Stepwise edits to a minibinder against F0F1 ATP synthase subunit epsilon

The target was F0F1 ATP synthase subunit epsilon from Thermosulfurimonas, in the form of the sequence shown here, which may be one domain of the protein.

Target sequence: MVRAHERAHLAAGGELVISGPHYVYRRGPDGRLYAVGGDVVIDTSGVPGDPEATLRKAERIIRAALAPLNPSPQDLRVALRAQMMAMQARLEVARERMEEGHAYRA

Starting binder sequence: EIERLKSPFKNSKEEEREIAELIFFIRVLLQLQSLANMLKSTPRDPEEKQEQLEEIEEIARRFMEQVKDFVQD

The predicted pose of the binder on its target:
Amino acid sequence: MVRAHERAHLAAGGELVISGPHYVYRRGPDGRLYAVGGDVVIDTSGVPGDPEATLRKAERIIRAALAPLNPSPQDLRVALRAQMMAMQARLEVARERMEEGHAYRA
Amino acid sequence: EIERLKSPFKNSKEEEREIAELIFFIRVLLQLQSLANMLKSTPRDPEEKQEQLEEIEEIARRFMEQVKDFVQD
């Protein structure tokens, strides 16, 4: 159901949620309005200068995007971009640790 | 940056292919991360572990560059 799907994003997103849920309604044959679409807008920005915080936020974004039972293609694109952000953050942390190790060689 | 999370509807054949590709890309990145975690926890020579970890991370970087072009649309 559309409402349950967006509620899952909202619950898992928490403070990441900027806006939503937003529903699209269509009138059924009985004259009642039914939610036939919806969305939730989240903050997917990295944390400049803090790759460890970026990694933690990316993991939260992934959980929020994948929270519903049947993630949409857009949900999966968001999860994929967050996975890429997480991997880039991990590589940055690893590089910094390697540079620290080399700096102590005489 | 902001992103919009959406409810799925009846997927077209094009969307079904996109879903399968997206899931595949996500799995590849997770497998690379899992291998890196396994190498960090395996008892081995520290210099050899570092080299193997760097190779895994370089493969991930190259893969992410290819995927980046796919998701730019």

All structures and all binding outcomes described here were computed, and none was measured in a laboratory.

The first step started from the sequence above, which served as the current lead, and made the edits E1S, E3Q and L22I. Following these edits, predicted binding to the target was enhanced, and all three were carried forward. Glu1 sat in the loop at the binder's start, where its backbone hydrogen-bonded to the target's Thr44 and Ser45; Ser1 kept that backbone bonding. In the first strand, Glu3 had formed a salt bridge with the target's Arg81, which Gln3 replaced with a hydrogen bond while still touching Thr44 and Val78. On the first helix, residue 22 gave up Pro73, kept Leu76 and Arg77, and reached Leu80. The share of each edit in the gain cannot be separated.

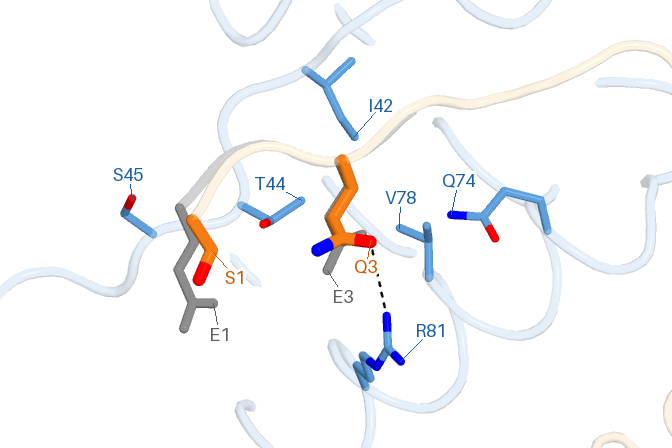
E1S and E3Q beside the target's Ile42, Thr44, Ser45, Gln74, Val78 and Arg81, with the old side chains in gray, the new ones in orange and the target's residues in blue. Throughout, dashed lines are the polar contacts of just the one model drawn; a bond that most other predictions lack is treated as absent in the text.

The next step combined K6T, in the first strand, with F25V, on the first helix. Given these edits, the model expected binding that was greatly diminished, so the current lead stood. Thr6 kept the backbone hydrogen bonds to the target's His5, Ser72 and Asp75 and added one to Ser72. Val25 still touched Leu80, but Met64 and Val67 on the second helix lost contacts with Met87, Leu80 and Met84. A likely factor is size, since valine offers much less nonpolar surface than phenylalanine, though K6T cannot be cleared.

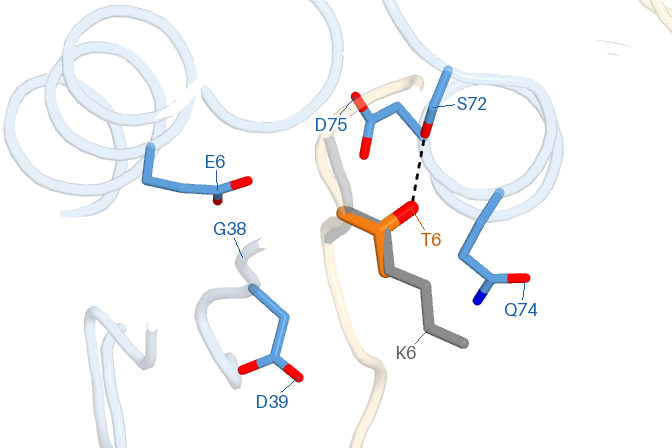
K6T beside the target's Glu6, Gly38, Asp39, Ser72, Gln74 and Asp75.

Another step made L30H on the first helix, and E57I and V67L on the second. For the L30H, E57I, V67L variant, binding to the target probably deteriorated, and the current lead was kept. Leu30 had rested against the target's Gln83, whereas His30 made only slight contact. Glu57 had touched Leu91 and formed a salt bridge with Arg95; Ile57 kept the first contact but, being uncharged, could not keep the second. Leu67 held Met84 and let go of Leu80, which the binder's Phe70 then touched. The lost charge pair may have contributed, but the edits were not tested apart.

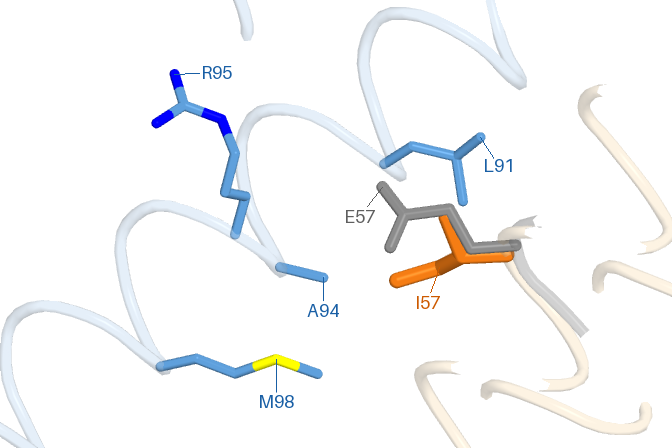
E57I beside the target's Leu91, Ala94, Arg95 and Met98.

A single edit followed, E18Y, near the start of the first helix. Following E18Y, predicted binding to the target was strongly reduced, and the edit was dropped. Glu18 had formed a salt bridge with the target's Arg77, which Tyr18 hardly met. Contacts to Ala64, Pro73 and Arg77 from other binder residues also disappeared, while Leu32 and Asn37 gained some with Met87 and Arg90. Tyrosine carries no negative charge to pair with arginine, which probably explains part of the loss.

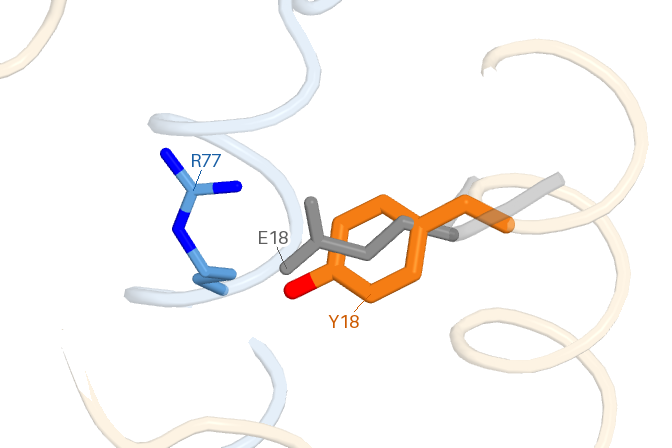
E18Y beside the target's Arg77.

The same position was then changed to a small side chain with E18A. Given E18A, the model expected binding that was diminished, and the current lead was unchanged. Ala18 had no lasting contact with the target, so the salt bridge with Arg77 was gone; the only gain was a contact between the binder's Val71 and the target's Met84. Because this edit stood alone, the result supports the inference that the charge pair itself was useful.

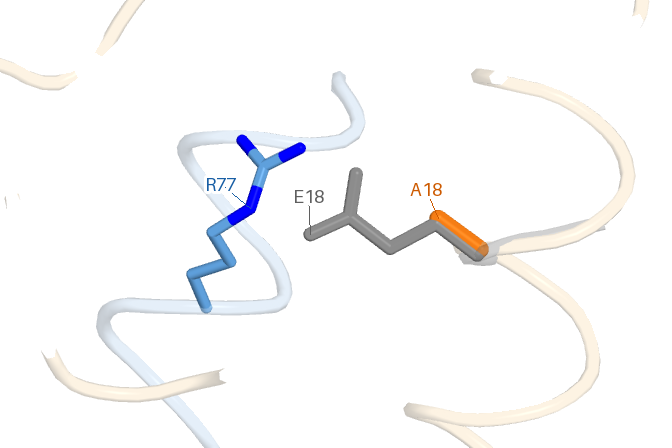
E18A beside the target's Arg77.

Three edits came next: P8V in the loop after the first strand, and E18H and I19V on the first helix. For the P8V, E18H, I19V variant, binding to the target probably deteriorated, and none of the three was kept. Pro8 had lain against the target's His5 and Ser72, but Val8 only grazed Val36. His18 lost the partnership with Arg77, while Val19 still touched Pro73 and Leu76. The missing salt bridge is a plausible cause, with the change at Pro8 a possible second one.

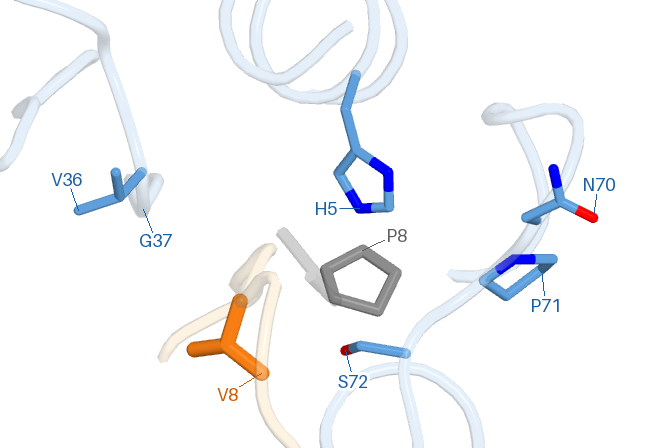
P8V beside the target's His5, Val36, Gly37, Asn70, Pro71 and Ser72.

The following step made R4G in the first strand, I26V on the first helix and M64N on the second. Following these edits, predicted binding to the target was strongly reduced, and the current lead stayed in place. Arg4 had formed a salt bridge with the target's Asp39 and touched Val41, Ile26 had covered Leu80, and Met64 had covered Met84 and Met87. The prediction no longer settled on a reliable placement for the binder, so the new contacts cannot be read. Glycine has no side chain with which to pair with Asp39, which may have mattered, but the blame cannot be divided.

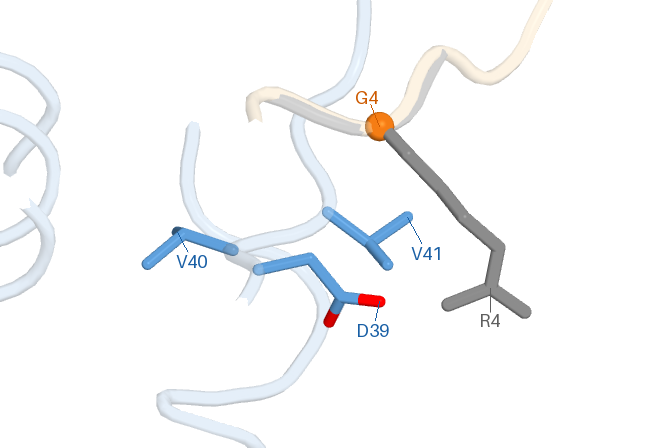
R4G beside the target's Asp39, Val40 and Val41.

Two nonpolar residues on the first helix were then exchanged for other nonpolar ones, by I22V and L29I. Given these edits, the model expected binding that was greatly diminished, and both were discarded. Ile22 had touched the target's Leu76, Arg77 and Leu80, and Leu29 had touched Gln83 and Met84. Again no dependable placement emerged to show what replaced those contacts. Both swaps kept the nonpolar character, so the result hints that side-chain size or shape matters here, without showing which position was at fault.

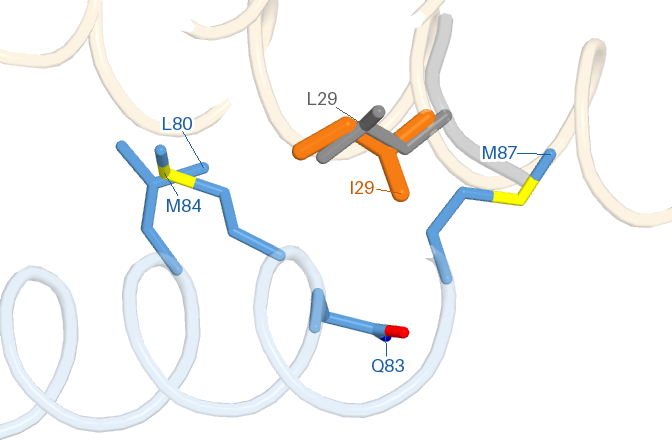
L29I beside the target's Leu80, Gln83, Met84 and Met87.

I19M and K40M, at opposite ends of the first helix, were tried together. For the I19M, K40M variant, binding to the target probably improved, and both edits were carried forward. Met19 touched the same target residues as Ile19 had, Pro73 and Leu76. Lys40 had made only slight contact with Ala94, whereas Met40 lay against both Ala94 and Met98. Nearby, the binder's Lys49 also gained Met98, and Leu32 and Gln33 gained Met87 and Gln83. The new contacts suggest that an uncharged, nonpolar side chain suits the surface at position 40, though the two edits were never separated.

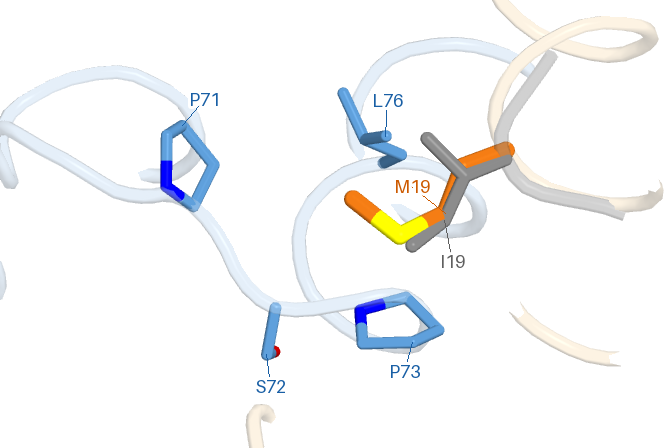
I19M beside the target's Pro71, Ser72, Pro73 and Leu76.

The next step changed two loop residues, with S7Q and N11M, and one on the first helix, with I26Y. Following these edits, predicted binding to the target was reduced, and the current lead was retained. Gln7 touched Val2 and His5 and made backbone hydrogen bonds to Glu6 and Gly38, more than Ser7 had shown in the lead. Met11 kept Pro73, and Tyr26 kept Ala79 and Leu80 while adding Gln83. Elsewhere, Glu15 lost Pro73 and Leu30 lost Gln83. On balance, the contacts do not explain the decline.

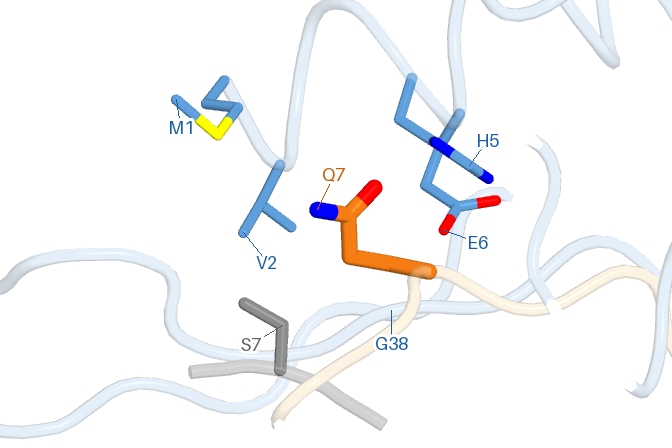
S7Q beside the target's Met1, Val2, His5, Glu6 and Gly38, with the old binder laid onto the new pose.

S1E restored the original residue at the binder's start, and I22V accompanied it. Given these edits, the model expected binding that was diminished, so Ser1 and Ile22 stayed. Glu1 gained a salt bridge with the target's Arg81 and backbone hydrogen bonds to Thr44 and Ser45, where Ser1 had shown only slight contact. Val22 kept Leu76 and Leu80 but lost Arg77. Valine's smaller side chain may have cost more than the new charge pair returned, but the pairing leaves that open.

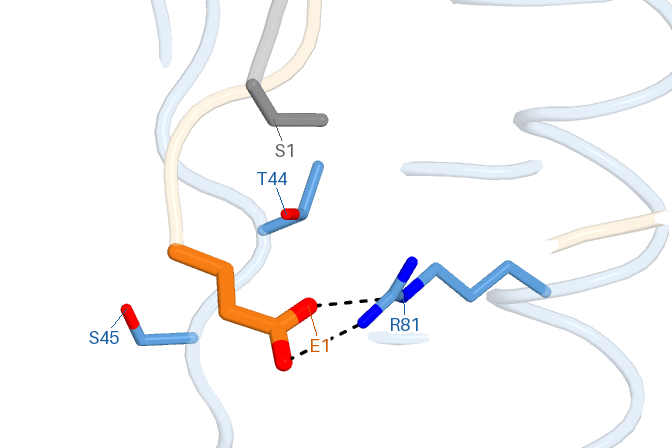
S1E beside the target's Thr44, Ser45 and Arg81, with the old binder laid onto the new pose.

Another step made I26W and Q33L on the first helix and K49I at the second. For the I26W, Q33L, K49I variant, binding to the target probably deteriorated by a large margin, and the current lead held. Ile26 had covered the target's Ala79 and Leu80, Gln33 had hydrogen-bonded to Gln83 and Arg90, and Lys49 had touched Met98. No trustworthy placement was left from which to read new contacts. Leucine's side chain cannot form the hydrogen bonds that Gln33 made, one possible reason among three edits.

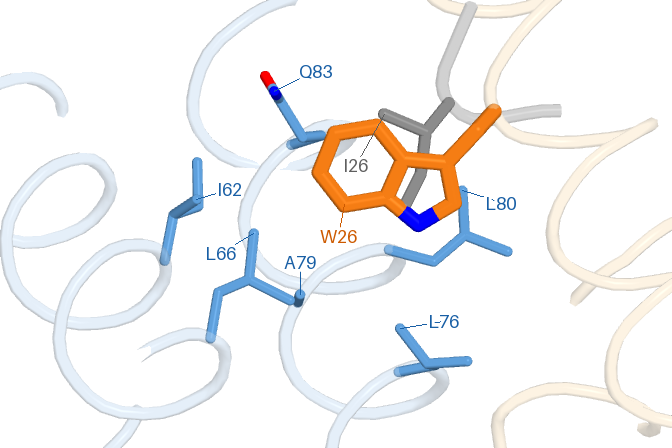
I26W beside the target's Ile62, Leu66, Leu76, Ala79, Leu80 and Gln83.

S7D in the loop, F25L on the first helix and L53I on the second were tested together. Following these edits, predicted binding to the target was strongly reduced, and none was adopted. Leu25 still met Leu80, and Ile53 still met Ala94 and Met98. Asp7 gained contacts with Val2 and His5 and backbone hydrogen bonds to Glu6 and Gly38, but its negative charge lay close to that of the target's Glu6. Repulsion there may have contributed, although the other two edits could also have done harm.

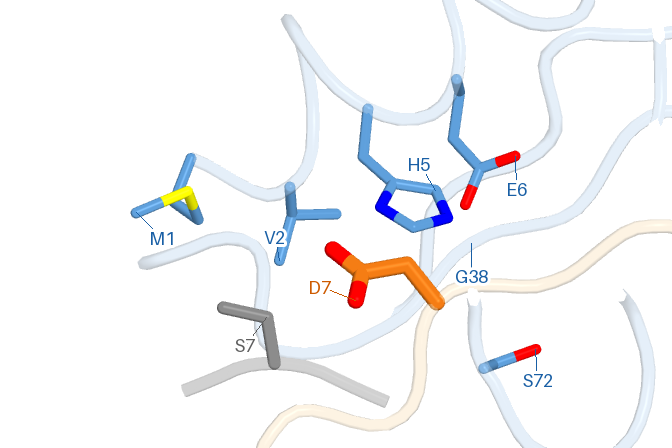
S7D beside the target's Met1, Val2, His5, Glu6, Gly38 and Ser72, with the old binder laid onto the new pose.

I2N, in the first strand, was made alone. Given I2N, the model expected binding that was essentially unaltered, and the current lead kept Ile2. Asn2 touched the target's Val41 just as Ile2 had, and the only other change was a lost hydrogen bond between the binder's Gln33 and Arg90. The preserved contact fits the flat outcome and suggests that this spot does not demand a nonpolar side chain.

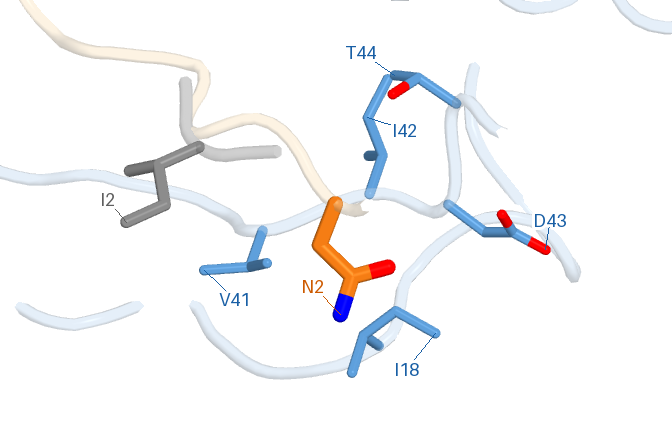
I2N beside the target's Ile18, Val41, Ile42, Asp43 and Thr44, with the old binder laid onto the new pose.

E18D and F25H then altered two positions on the first helix. For the E18D, F25H variant, binding to the target probably deteriorated, and both edits were set aside. Asp18 held no steady contact with Arg77 despite keeping the negative charge, perhaps because its side chain is shorter than glutamate's. His25 still touched Leu80, while the binder's Glu15 lost Pro73. How much F25H added is unknown.

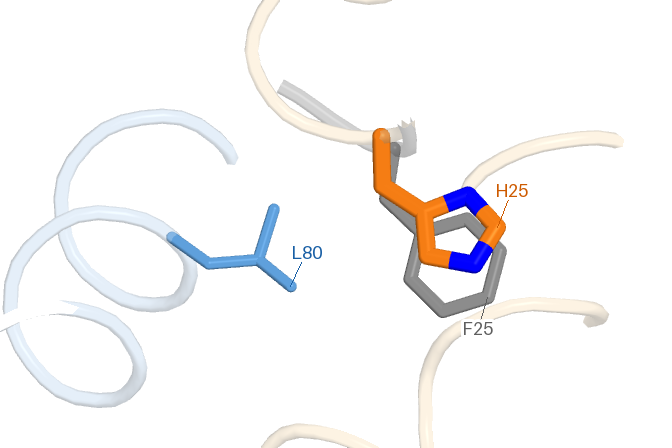
F25H beside the target's Leu80.

A36L, further along the same helix, was tested alone. Following A36L, predicted binding to the target was enhanced, and the edit was carried forward. Ala36 had made only slight contact with the target's Leu91, whereas Leu36 lay against both Leu91 and Arg90. The binder's Pro46 also gained a contact with Arg105. Leucine's larger nonpolar side chain probably accounts for the gain.

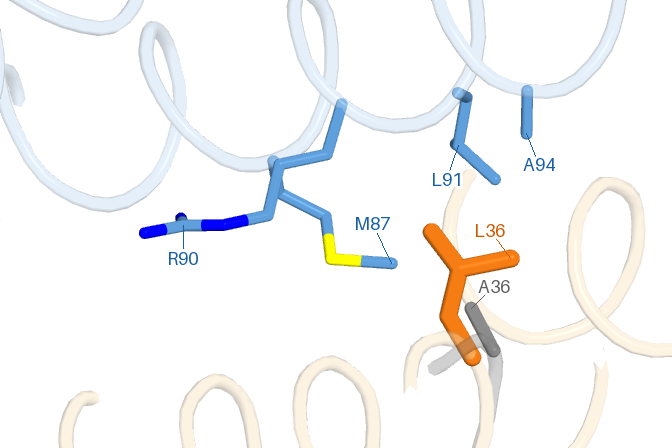
A36L beside the target's Met87, Arg90, Leu91 and Ala94.

One more step combined I2N with L53H on the second helix and D73Q at the binder's end. Given these edits, the model expected binding that was essentially unaltered, and the current lead was not replaced. Asn2 touched Ile18 and Val41. His53 kept Ala94 and Met98, added Leu91 and Arg95, and formed a side-chain hydrogen bond to the backbone of Leu91. Residue 73 had no steady contact before or after. Losses at Ser1 and Pro46, which let go of Ser45 and Arg105, may have offset the gains.

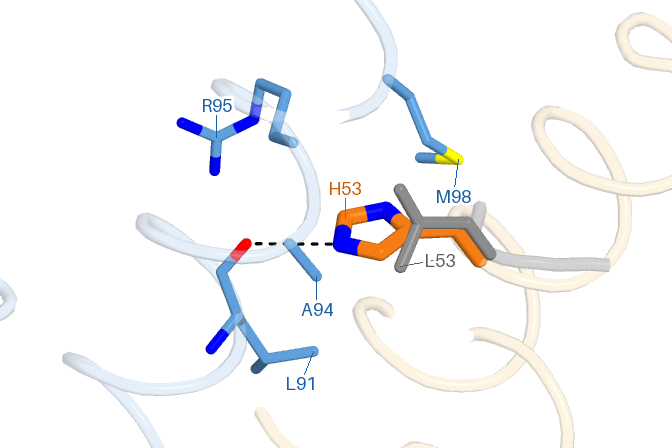
L53H beside the target's Leu91, Ala94, Arg95 and Met98.

The best design overall was therefore the lead established by A36L, which also carried E1S, E3Q, I19M, L22I and K40M. Its predicted binding was far better than that of the starting design.

Final binder sequence: SIQRLKSPFKNSKEEEREMAEIIFFIRVLLQLQSLLNMLMSTPRDPEEKQEQLEEIEEIARRFMEQVKDFVQD

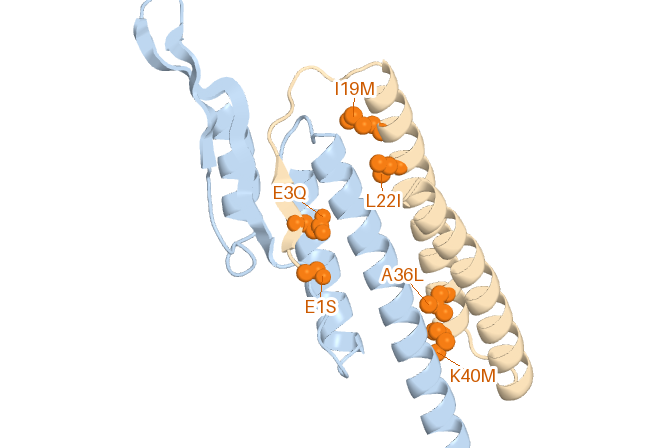
The whole final complex, with the target in pale blue, the binder in pale orange and the side chains that differ from the start as orange spheres.

The predictions favor a binder that meets this target in two ways. Its first strand and the adjoining loop should keep their backbone hydrogen bonds to the target's Val40, Ile42 and Gly38, with Arg4 paired to Asp39 and Gln3 bonded to Arg81. Its two helices should cover the nonpolar stretch from Leu76 to Met98.

On the first helix, position 18 wants glutamate to pair with Arg77: Ala and Tyr each weakened predicted binding alone, and His and Asp lost the contact in weaker combinations. Position 36 favors leucine, the clearest single gain. Methionine at 19 and 40 and isoleucine at 22 came with gains, but only in company. Positions 25, 26 and 29 look best left as large nonpolar residues, Phe, Ile and Leu, since every combination that changed them fared worse, though none was tested alone.

On the second helix, Glu57 and Met64 are worth keeping, with the same caution. Position 2 tolerates asparagine, and position 53 may accept histidine. The changes to avoid are those that remove the charge partners of Arg77 or Asp39, or trim the nonpolar side chains facing Leu76 and Leu80. A negative charge at position 7, near the target's Glu6, also looks risky.